The target is a hemerythrin-like domain-containing protein from Rhodospirillales.

Target sequence: MEPIQWSRWMSVGNDALDEDHRVLIGIVNKLYDDANRRDPALIEAILDELIAYTRHHFAEEEAQMQRLNYPTFAAHKALHDNLTRQVESYRDDFRSNGGSTSGEEVFLFCSDWLGKHILKEDTRFGEYAGSEAELAVAG

Starting nanobody, numbered sequentially along the chain: QVQLVESGGGLVQAGDSLRLSCAASGRTSRINKMGWFRQAPGKERERVASIWTRRGSTDYADSVKGRFTISRDNAKRTLYLQMNTLKPEDTAVYYCAARVAVFETYWGQGTQVTVSS

Predicted starting complex, target first:
């Protein structure tokens, strides 16, 4: 198990989204720290932090999609809502089992969830925003 | 699934040019980014250059800027790396990469480039 290392290969072609992705990766990487992943209370706090930042990221991305008239906004928002429910359900299960899930298992879940779901979907929007976006818009 | 086949590697002298090719086949419609990576003996694999398949925007490692050029022939689904002013430090196995998602990258088998002084 190694921490997720952000690189330019992971860029989705949008600086604001890339910055949010670096923050999200940083939160997940806290689970790589041995002290954190041995303490169920710290694991839960990290999951709460991940959920909170994810909600922030999705809200910002959705606002940008609306500003750019992203053709599949409704479908994309539905995916965001489902992804949010997935990680919230995972946190609730962790809490319900008394924090018995190992820190390694939590890290693998979060890494997979972040990479296969969030970053994949942001790549599609990042390409759209880079291709179709206007320079600064005067109101 | 995506298959990538590199070609064009070889032994050259410092200052020479070399052009690598990478043919992509299979389910290539999902590819959103392509690139070249390299790995020298005892070192970690590093990104050399990348190109977005739809926009064509490019990015380069600092060590190759101004010397290497990545390009793509959309009709032939072929990725190129033009390497000019080669240095012994460029000696490595060069790999073609195709990204379909941030954590889903397909790799070629690699082609050796050796630059003698």
């Amino acid at each position: 198990m190694e921490p997720i290392q952000w690189s330019r290969w992971m860029s989705v072609g949008n600086d604001a989204l890339d910055e949010d992705h670096r923050v999200l990766i940083g939160i997940v990487n806290k689970l790589y720290d041995d002290a954190n992943r041995r303490d169920p209370a710290l694991i839960e706090a990290i999951l709460d932090e991940l959920i909170a930042y994810t909600r922030h990221h999705f809200a910002e991305e959705e606002a940008q999609m609306q500003r750019l008239n992203y053709p599949t906004f409704a479908a994309h928002k539905a995916l965001h809502d489902n992804l949010t429910r997935q990680v919230e359900s995972y946190r609730d299960d962790f809490r319900s089992n008394g924090g018995s899930t190992s820190g390694e298992e939590v890290f693998l879940f979060c890494s997979d969830w972040l990479g296969k779901h969030i970053l994949k979907e942001d790549t599609r929007f990042g390409e759209y925003a880079g291709s179709e976006a206007e320079l600064a818009v005067a109101g | 699934q995506v298959q990538l086949v590199e070609s064009g590697g070889g032994l050259v002298q410092a200052g020479d040019s070399l052009r690598l090719s990478c043919a992509a086949s299979g389910r290539t419609s999902r590819i959103n980014k392509m690139g070249w990576f390299r790995q020298a003996p005892g070192k970690e694999r590093e990104r050399v250059a990348s190109i977005w398949t739809r926009r064509g925007s490019t990015d380069y490692a600092d060590s190759v800027k101004g010397r290497f050029t990545i390009s793509r022939d959309n009709a032939k689904r072929t990725l190129y790396l033009q390497m000019n002013t080669l240095k012994p430090e460029d000696t490595a196995v060069y790999y073609c990469a195709a990204r379909v998602a941030v954590f889903e990258t397909y790799w070629g088998q690699g082609t050796q480039v050796t630059v003698s002084s």

All structures and changes in binding described here are predictions, and none has been measured.

## Variant 1: F103G/T105N

In the binder's CDR3, Phe103 packs against target Ile4, Met10, Gly115 and Leu119, while Thr105 touches and hydrogen-bonds to target Trp9. With both replaced, the modelled interaction gets stronger, and this variant becomes the parent sequence.

Asn105 keeps the hydrogen bond, but Gly103 makes no lasting contact. Nearby, binder Ala101 and the Val102 backbone reach target Thr123, and binder Glu104 forms a salt bridge with target Lys120. A more flexible loop may allow these contacts, though neither change is tested alone.

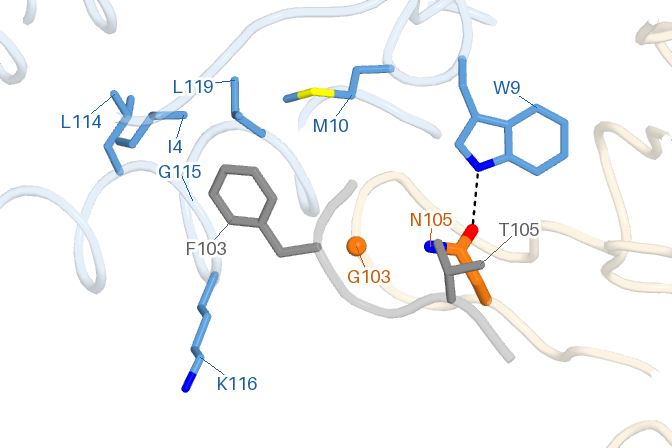
F103G/T105N beside target Ile4, Trp9, Met10 and Leu119, with old side chains gray, new ones orange and target residues blue. Each close-up shows one of several predicted models, with close polar atoms joined by dashes; the text follows the consensus of the predictions, so the two can differ.

## Variant 2: K33F/W52H

Binder Lys33, in CDR1, lies against target Trp9 and hydrogen-bonds to the Arg8 backbone. Trp52, in CDR2, covers the target loop of Ser11, Val12 and Gly13. The variant is far inferior by the score and has no reliable placement. Phenylalanine cannot donate lysine's hydrogen bond, and histidine offers less nonpolar surface than tryptophan, so either loss could matter.

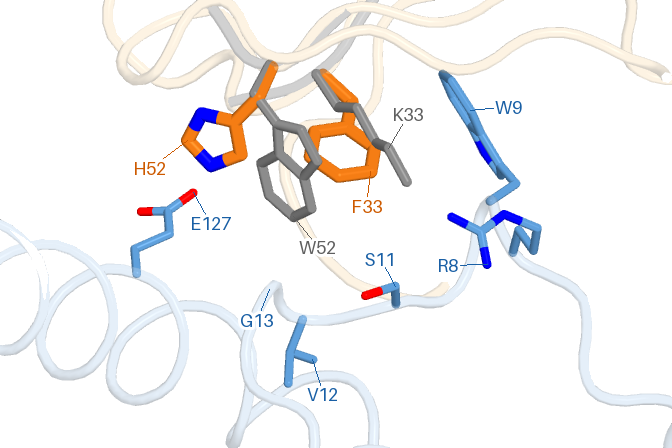
K33F/W52H laid onto the parent's pose, near target Arg8, Trp9 and Ser11 to Gly13.

## Variant 3: N32S/A97F/R99H

Binder Asn32 hydrogen-bonds to target Glu127. Ala97 and Arg99 both touch target Trp9, and Arg99 also bonds to the backbone of Trp9 and Ser11. By the model, this variant is much less likely to bind, and its position is uncertain. Phenylalanine may crowd Trp9, while histidine probably falls short of the backbone that arginine reaches.

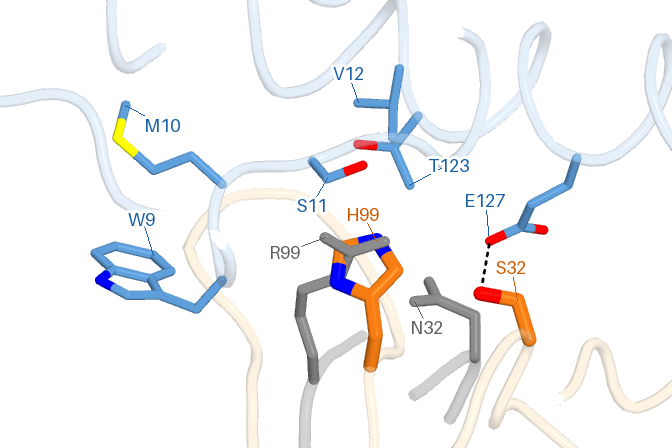
R99H and N32S with target Trp9, Ser11 and Glu127.

## Variant 4: S50D/R99I

These changes replace binder Ser50, which rests against target Trp9, and Arg99, which bonds to the backbone around it. The modelled interaction gets much weaker, with no dependable pose. An isoleucine side chain makes no hydrogen bonds, and aspartate would place a charge against the indole ring, where shedding water is likely to be costly.

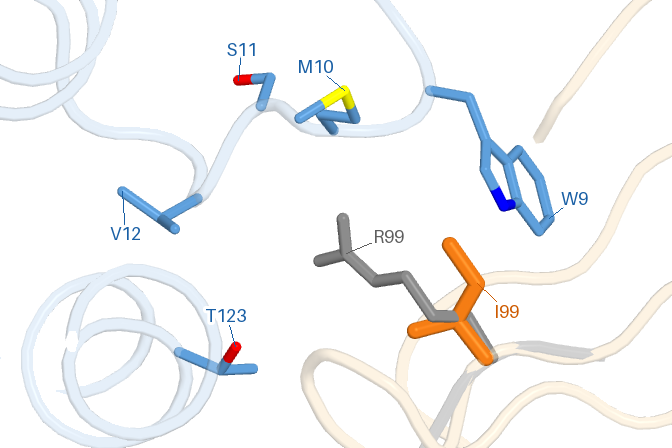
R99I laid onto the parent's pose, near target Trp9, Met10 and Ser11.

## Variant 5: W52F/V100I

Binder Trp52 lies across target Ser11 to Gly13, whereas Val100 only grazes target Thr123. The result is superior by the score, and both changes are carried forward.

Phe52 still covers target Val12 and Gly13, Ile100 stays at the margin, and binder Arg47 comes to rest on target Trp9. A smaller aromatic ring appears sufficient for this loop, but the contacts do not show which change brings the gain.

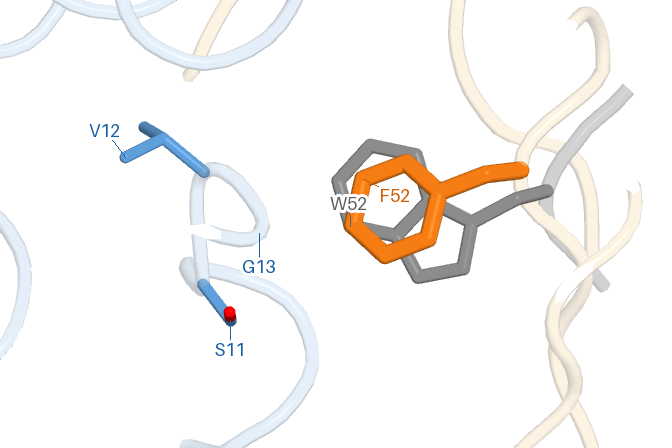
W52F against target Ser11, Val12 and Gly13.

## Variant 6: R30Y/R55Y

Binder Arg30 sits near the like charge of target Arg124. Arg55 packs against target Gly13 and Glu134 and hydrogen-bonds to the Gly13 backbone. Replacing both with tyrosine makes binding much less likely, by the model, and no clear arrangement emerges. Any relief of repulsion at position 30 may be outweighed by losing a flexible, positive donor beside an acidic part of the target.

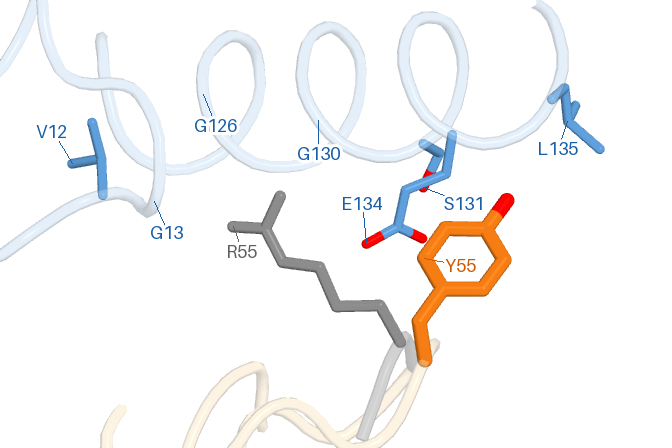
R55Y laid onto the parent's pose, near target Val12, Gly13 and Glu134.

## Variant 7: N32R/F52I

In the parent sequence, binder Asn32 brushes target Thr123 and Glu127, and Phe52 covers target Val12 and Gly13. The modelled interaction weakens sharply, and the binder cannot be placed with confidence. Branched isoleucine may cover the loop less well than a flat ring, and arginine adds bulk and positive charge in the vicinity of target Arg124.

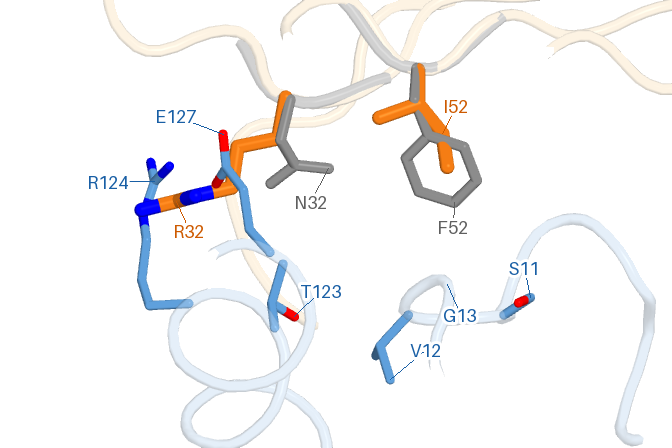
F52I and N32R laid onto the parent's pose, near target Val12, Gly13, Arg124 and Glu127.

## Variant 8: R55S/A101D

Binder Arg55 bonds to the target's Gly13 backbone, and Ala101 fits against target Lys120 and Thr123. By the score, the variant is greatly inferior.

Ser55 loses hold of the target, and Asp101 touches only Lys120. The salt bridges from binder Arg54 to target Glu127 and from binder Glu104 to target Lys120 disappear, as does the binder Val102 backbone bond to Thr123. Both CDR2 and CDR3 appear to loosen.

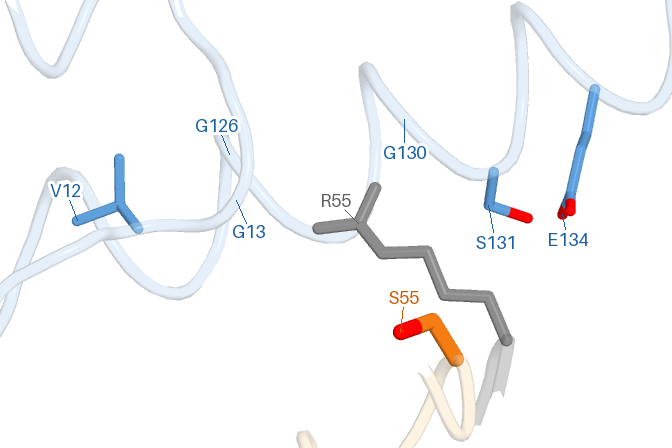
R55S near target Gly13 and Glu134.

## Variant 9: R55S/A101D/V102I

The same pair is joined by a change at binder Val102, which packs against target Met10 and Leu119 and bonds through its backbone to Thr123. This variant is far less likely to bind than the parent sequence, by the model, and lacks a trustworthy pose. A larger hydrophobic side chain at 102 does not rescue the other two changes.

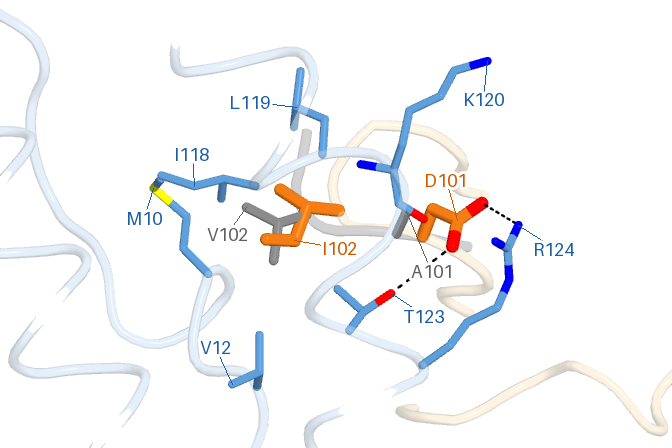
V102I and A101D with target Met10, Leu119, Lys120 and Thr123.

## Variant 10: N32S/F52Y

Binder Asn32 has only glancing contact with target Thr123 and Glu127, while Phe52 rests on Val12 and Gly13. The modelled interaction becomes much weaker.

Ser32 remains peripheral. Tyr52 adds hydrogen bonds to the target's Ser11 and Gly13 backbone and touches Glu127, yet the salt bridges of binder Arg54 and Glu104 are lost. Accommodating the hydroxyl may cost more elsewhere than it gains locally, although N32S could also contribute.

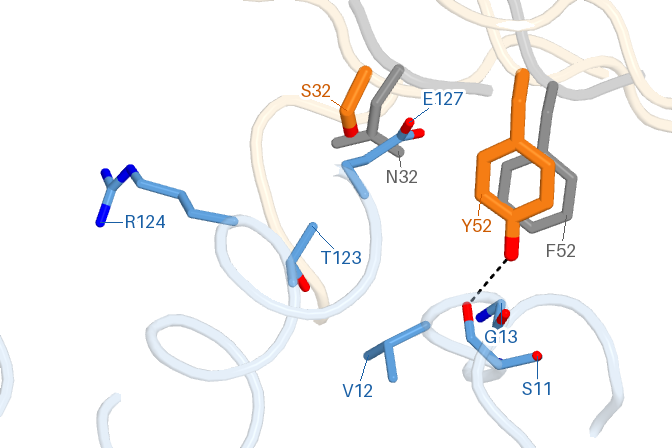
F52Y and N32S with target Ser11, Val12, Gly13 and Glu127.

## Variant 11: F52I/A98L

Here the binder's Phe52, over target Val12 and Gly13, changes together with Ala98, which scarcely meets target Trp9. The variant is far inferior by the score, with no well-defined placement. This second setback with Ile52 suggests a preference for a ring, though leucine might also disturb the base of CDR3.

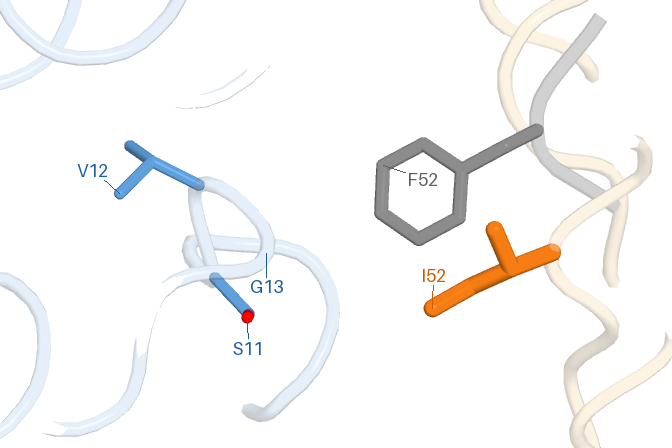
F52I beside target Ser11, Val12 and Gly13.

## Variant 12: A98P/E104T

Binder Ala98 lies at the fringe of target Trp9, and Glu104 pairs with target Lys120. Binding becomes much less likely, by the model, and the pose is unresolved. Threonine cannot make the salt bridge, and proline removes a backbone hydrogen-bond donor and may distort the start of CDR3.

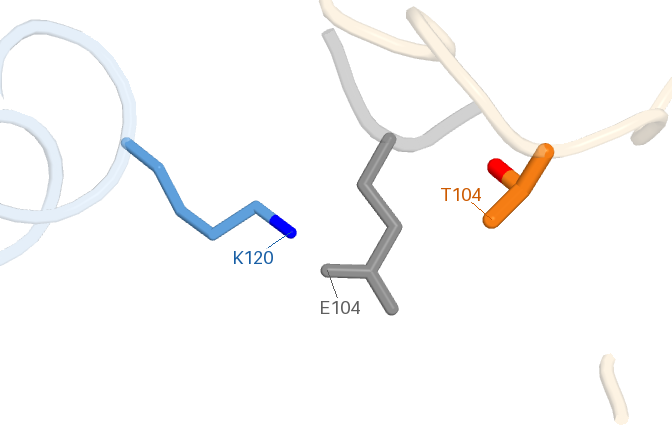
E104T laid onto the parent's pose, near target Lys120.

## Variant 13: K33R/I100P

Binder Lys33 touches target Trp9 and bonds to the backbone of Arg8 and Trp9, while Ile100 skims target Thr123. The modelled interaction is much weaker after these changes.

Arg33 reproduces lysine's contacts, and Pro100 just reaches target Lys120. Binder Asn32 and Phe52 gain packing, but Ala101 leaves target Lys120 and Thr123, and Arg54 loses its salt bridge. Proline reshaping CDR3 is a plausible cause, though it is not isolated.

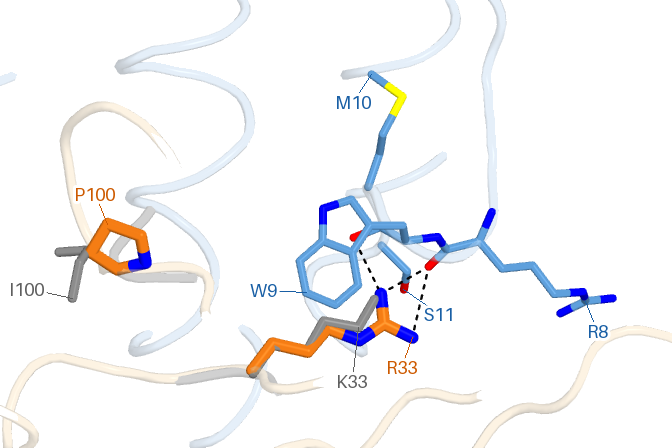
K33R/I100P with the old binder laid onto the new pose, near target Arg8 to Ser11.

## Variant 14: A101D/V102I/G103F

Three adjacent CDR3 residues change. Binder Ala101 touches target Lys120 and Thr123, Val102 packs against Met10 and Leu119, and Gly103 has no stable contact. By the model, the variant is more likely to bind, and it becomes the parent sequence.

The binder shifts on the target. Asp101 lies against target Lys116, His117, Leu119 and Lys120, bonding to the backbone of the last two. Ile102 sits among target Ile4, Met10, Gly115, Ile118 and Leu119, and the restored Phe103 covers Ile4 and Gly115. Both also form backbone-to-backbone bonds with Gly115. Binder Glu104 loses its salt bridge and Arg55 its bond to target Gly13.

Variant 9 also contains A101D/V102I, so the pair's value seems to depend on having Phe103, keeping Arg55, or both.

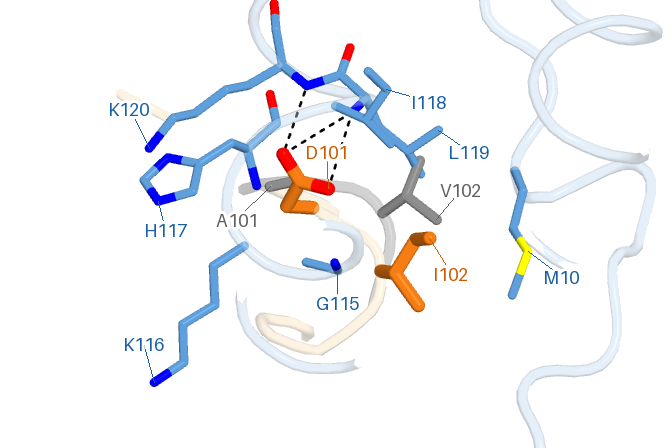
V102I and A101D with the old binder laid onto the new pose, near target Met10 and Gly115 to Lys120.

## Variant 15: R55S/I100V

Binder Arg55 now rests against target Glu127, and Ile100 lightly touches target Lys120. Shortening both gives a variant that is far inferior by the score.

Ser55 hardly reaches Glu127, and Val100 has no persistent contact. Binder Asp101 also loses target His117 and Leu119, which suggests that the damage spreads beyond the changed residues.

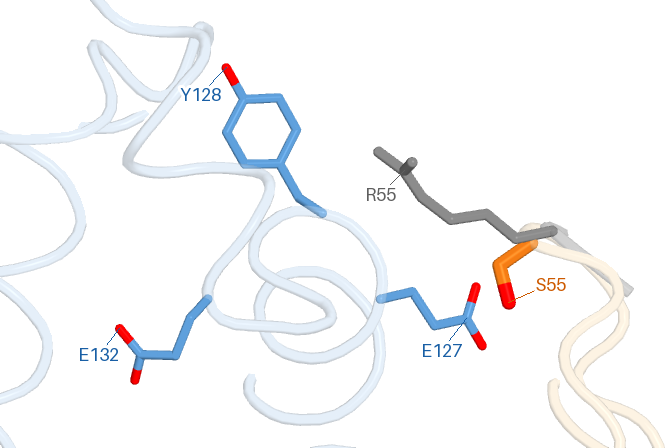
R55S near target Glu127, Tyr128 and Glu132.

## Variant 16: K33Y/G35I

Binder Lys33 bonds to the backbone of target Arg8, Trp9 and Ser11, and Gly35 lies just beside Trp9. The modelled interaction gets far weaker, and no convincing pose remains. Tyrosine is unlikely to reproduce the bonding of lysine's amino group, and isoleucine may take up room that Trp9 needs.

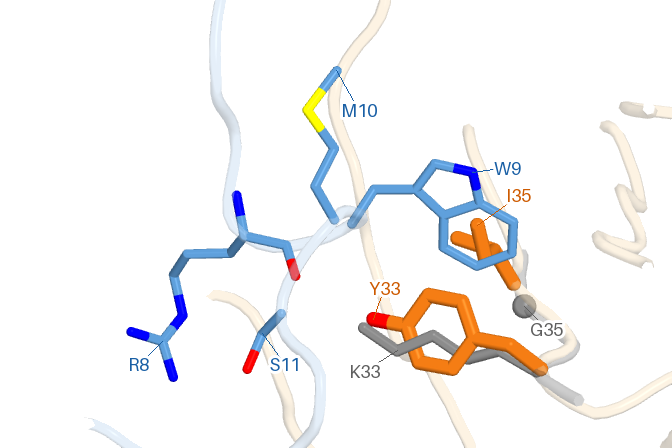
K33Y/G35I laid onto the parent's pose, near target Arg8 to Ser11.

## Variant 17: R54Y/I100T/D101G

Binder Arg54 is close to the like charge of target Arg124, Ile100 grazes target Lys120, and Asp101 engages the helix from Lys116 to Lys120. By the model, the variant is much less likely to bind.

Tyr54 gains contact with target Arg124 and Glu127, and Thr100 stays marginal. Gly101 loses aspartate's contacts, and binder Arg99 parts from target Leu119. The weakened CDR3 probably outweighs the additions in CDR2.

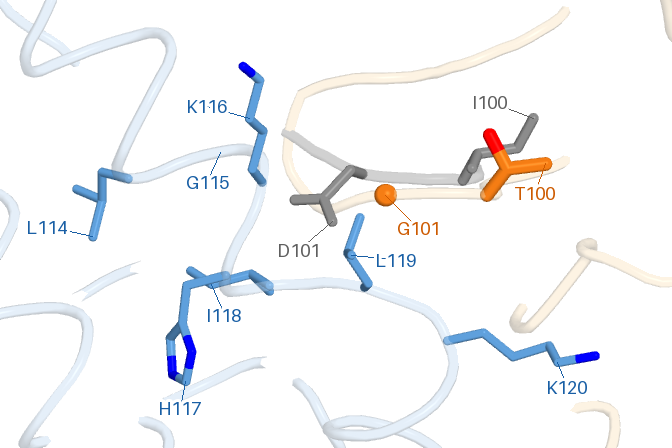
D101G and I100T beside target Leu114 to Lys120.

## Variant 18: T53R/I100V

Binder Thr53 has no sustained contact with the target, and Ile100 only brushes target Lys120. The variant proves far inferior by the score.

Neither new side chain engages the target. Binder Arg55 returns to target Gly13, but Arg99 loses its bond to target Thr123, and Asp101 loses His117 and its bond to Leu119. Variant 15 shares I100V and similar losses at Asp101, hinting that Ile100 supports the loop's shape in this pose.

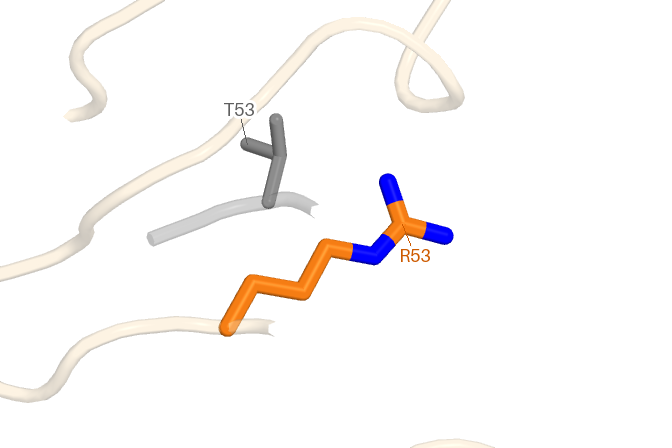
T53R, with no target residue close enough to be drawn.

## What the target asks of a binder

The best design overall is variant 14, which differs from the start by W52F/V100I/A101D/V102I/T105N. Its modelled interaction is much stronger than the starting one, and its predicted interface is moderately confident.

Final sequence: QVQLVESGGGLVQAGDSLRLSCAASGRTSRINKMGWFRQAPGKERERVASIFTRRGSTDYADSVKGRFTISRDNAKRTLYLQMNTLKPEDTAVYYCAARIDIFENYWGQGTQVTVSS

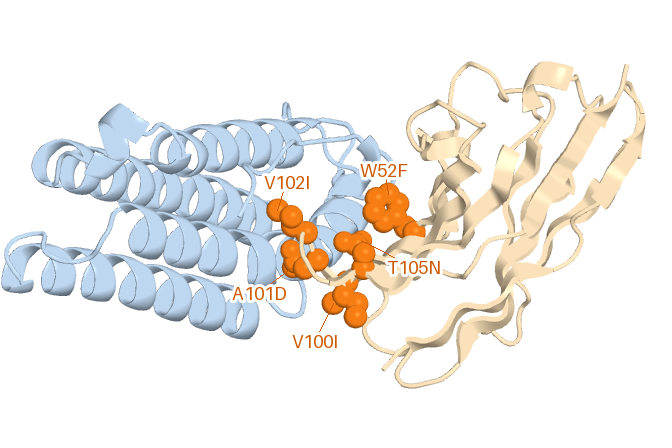
The whole final complex, with the target pale blue, the binder pale orange and side chains that differ from the start as orange spheres.

The predictions favor a binder that encloses target Trp9, using Phe37 and Arg47 from the framework, small residues at 35, 50 and 97, and a hydrogen bond from Asn105. The long donors Lys33 and Arg99 hold the neighbouring target backbone, and binder Asp59 pairs with target Arg8. Position 52 suits an aromatic ring over target Ser11 to Gly13, with phenylalanine in the best design and arginine retained nearby at 55.

In CDR3, the favored combination is Asp101 against the target helix around Leu119 and Lys120, with hydrophobic Ile102 and Phe103 covering the patch around Ile4, Met10 and Gly115. Ile100 appears worth keeping despite its slight contact.

The predictions argue against added bulk or charge around target Trp9, loss of the donors at binder positions 33 and 99, serine at 55, and proline at 98 or 100. Because every variant combines changes, these preferences are inferences, and a residue that is unhelpful in one setting can belong to the favored combination in another.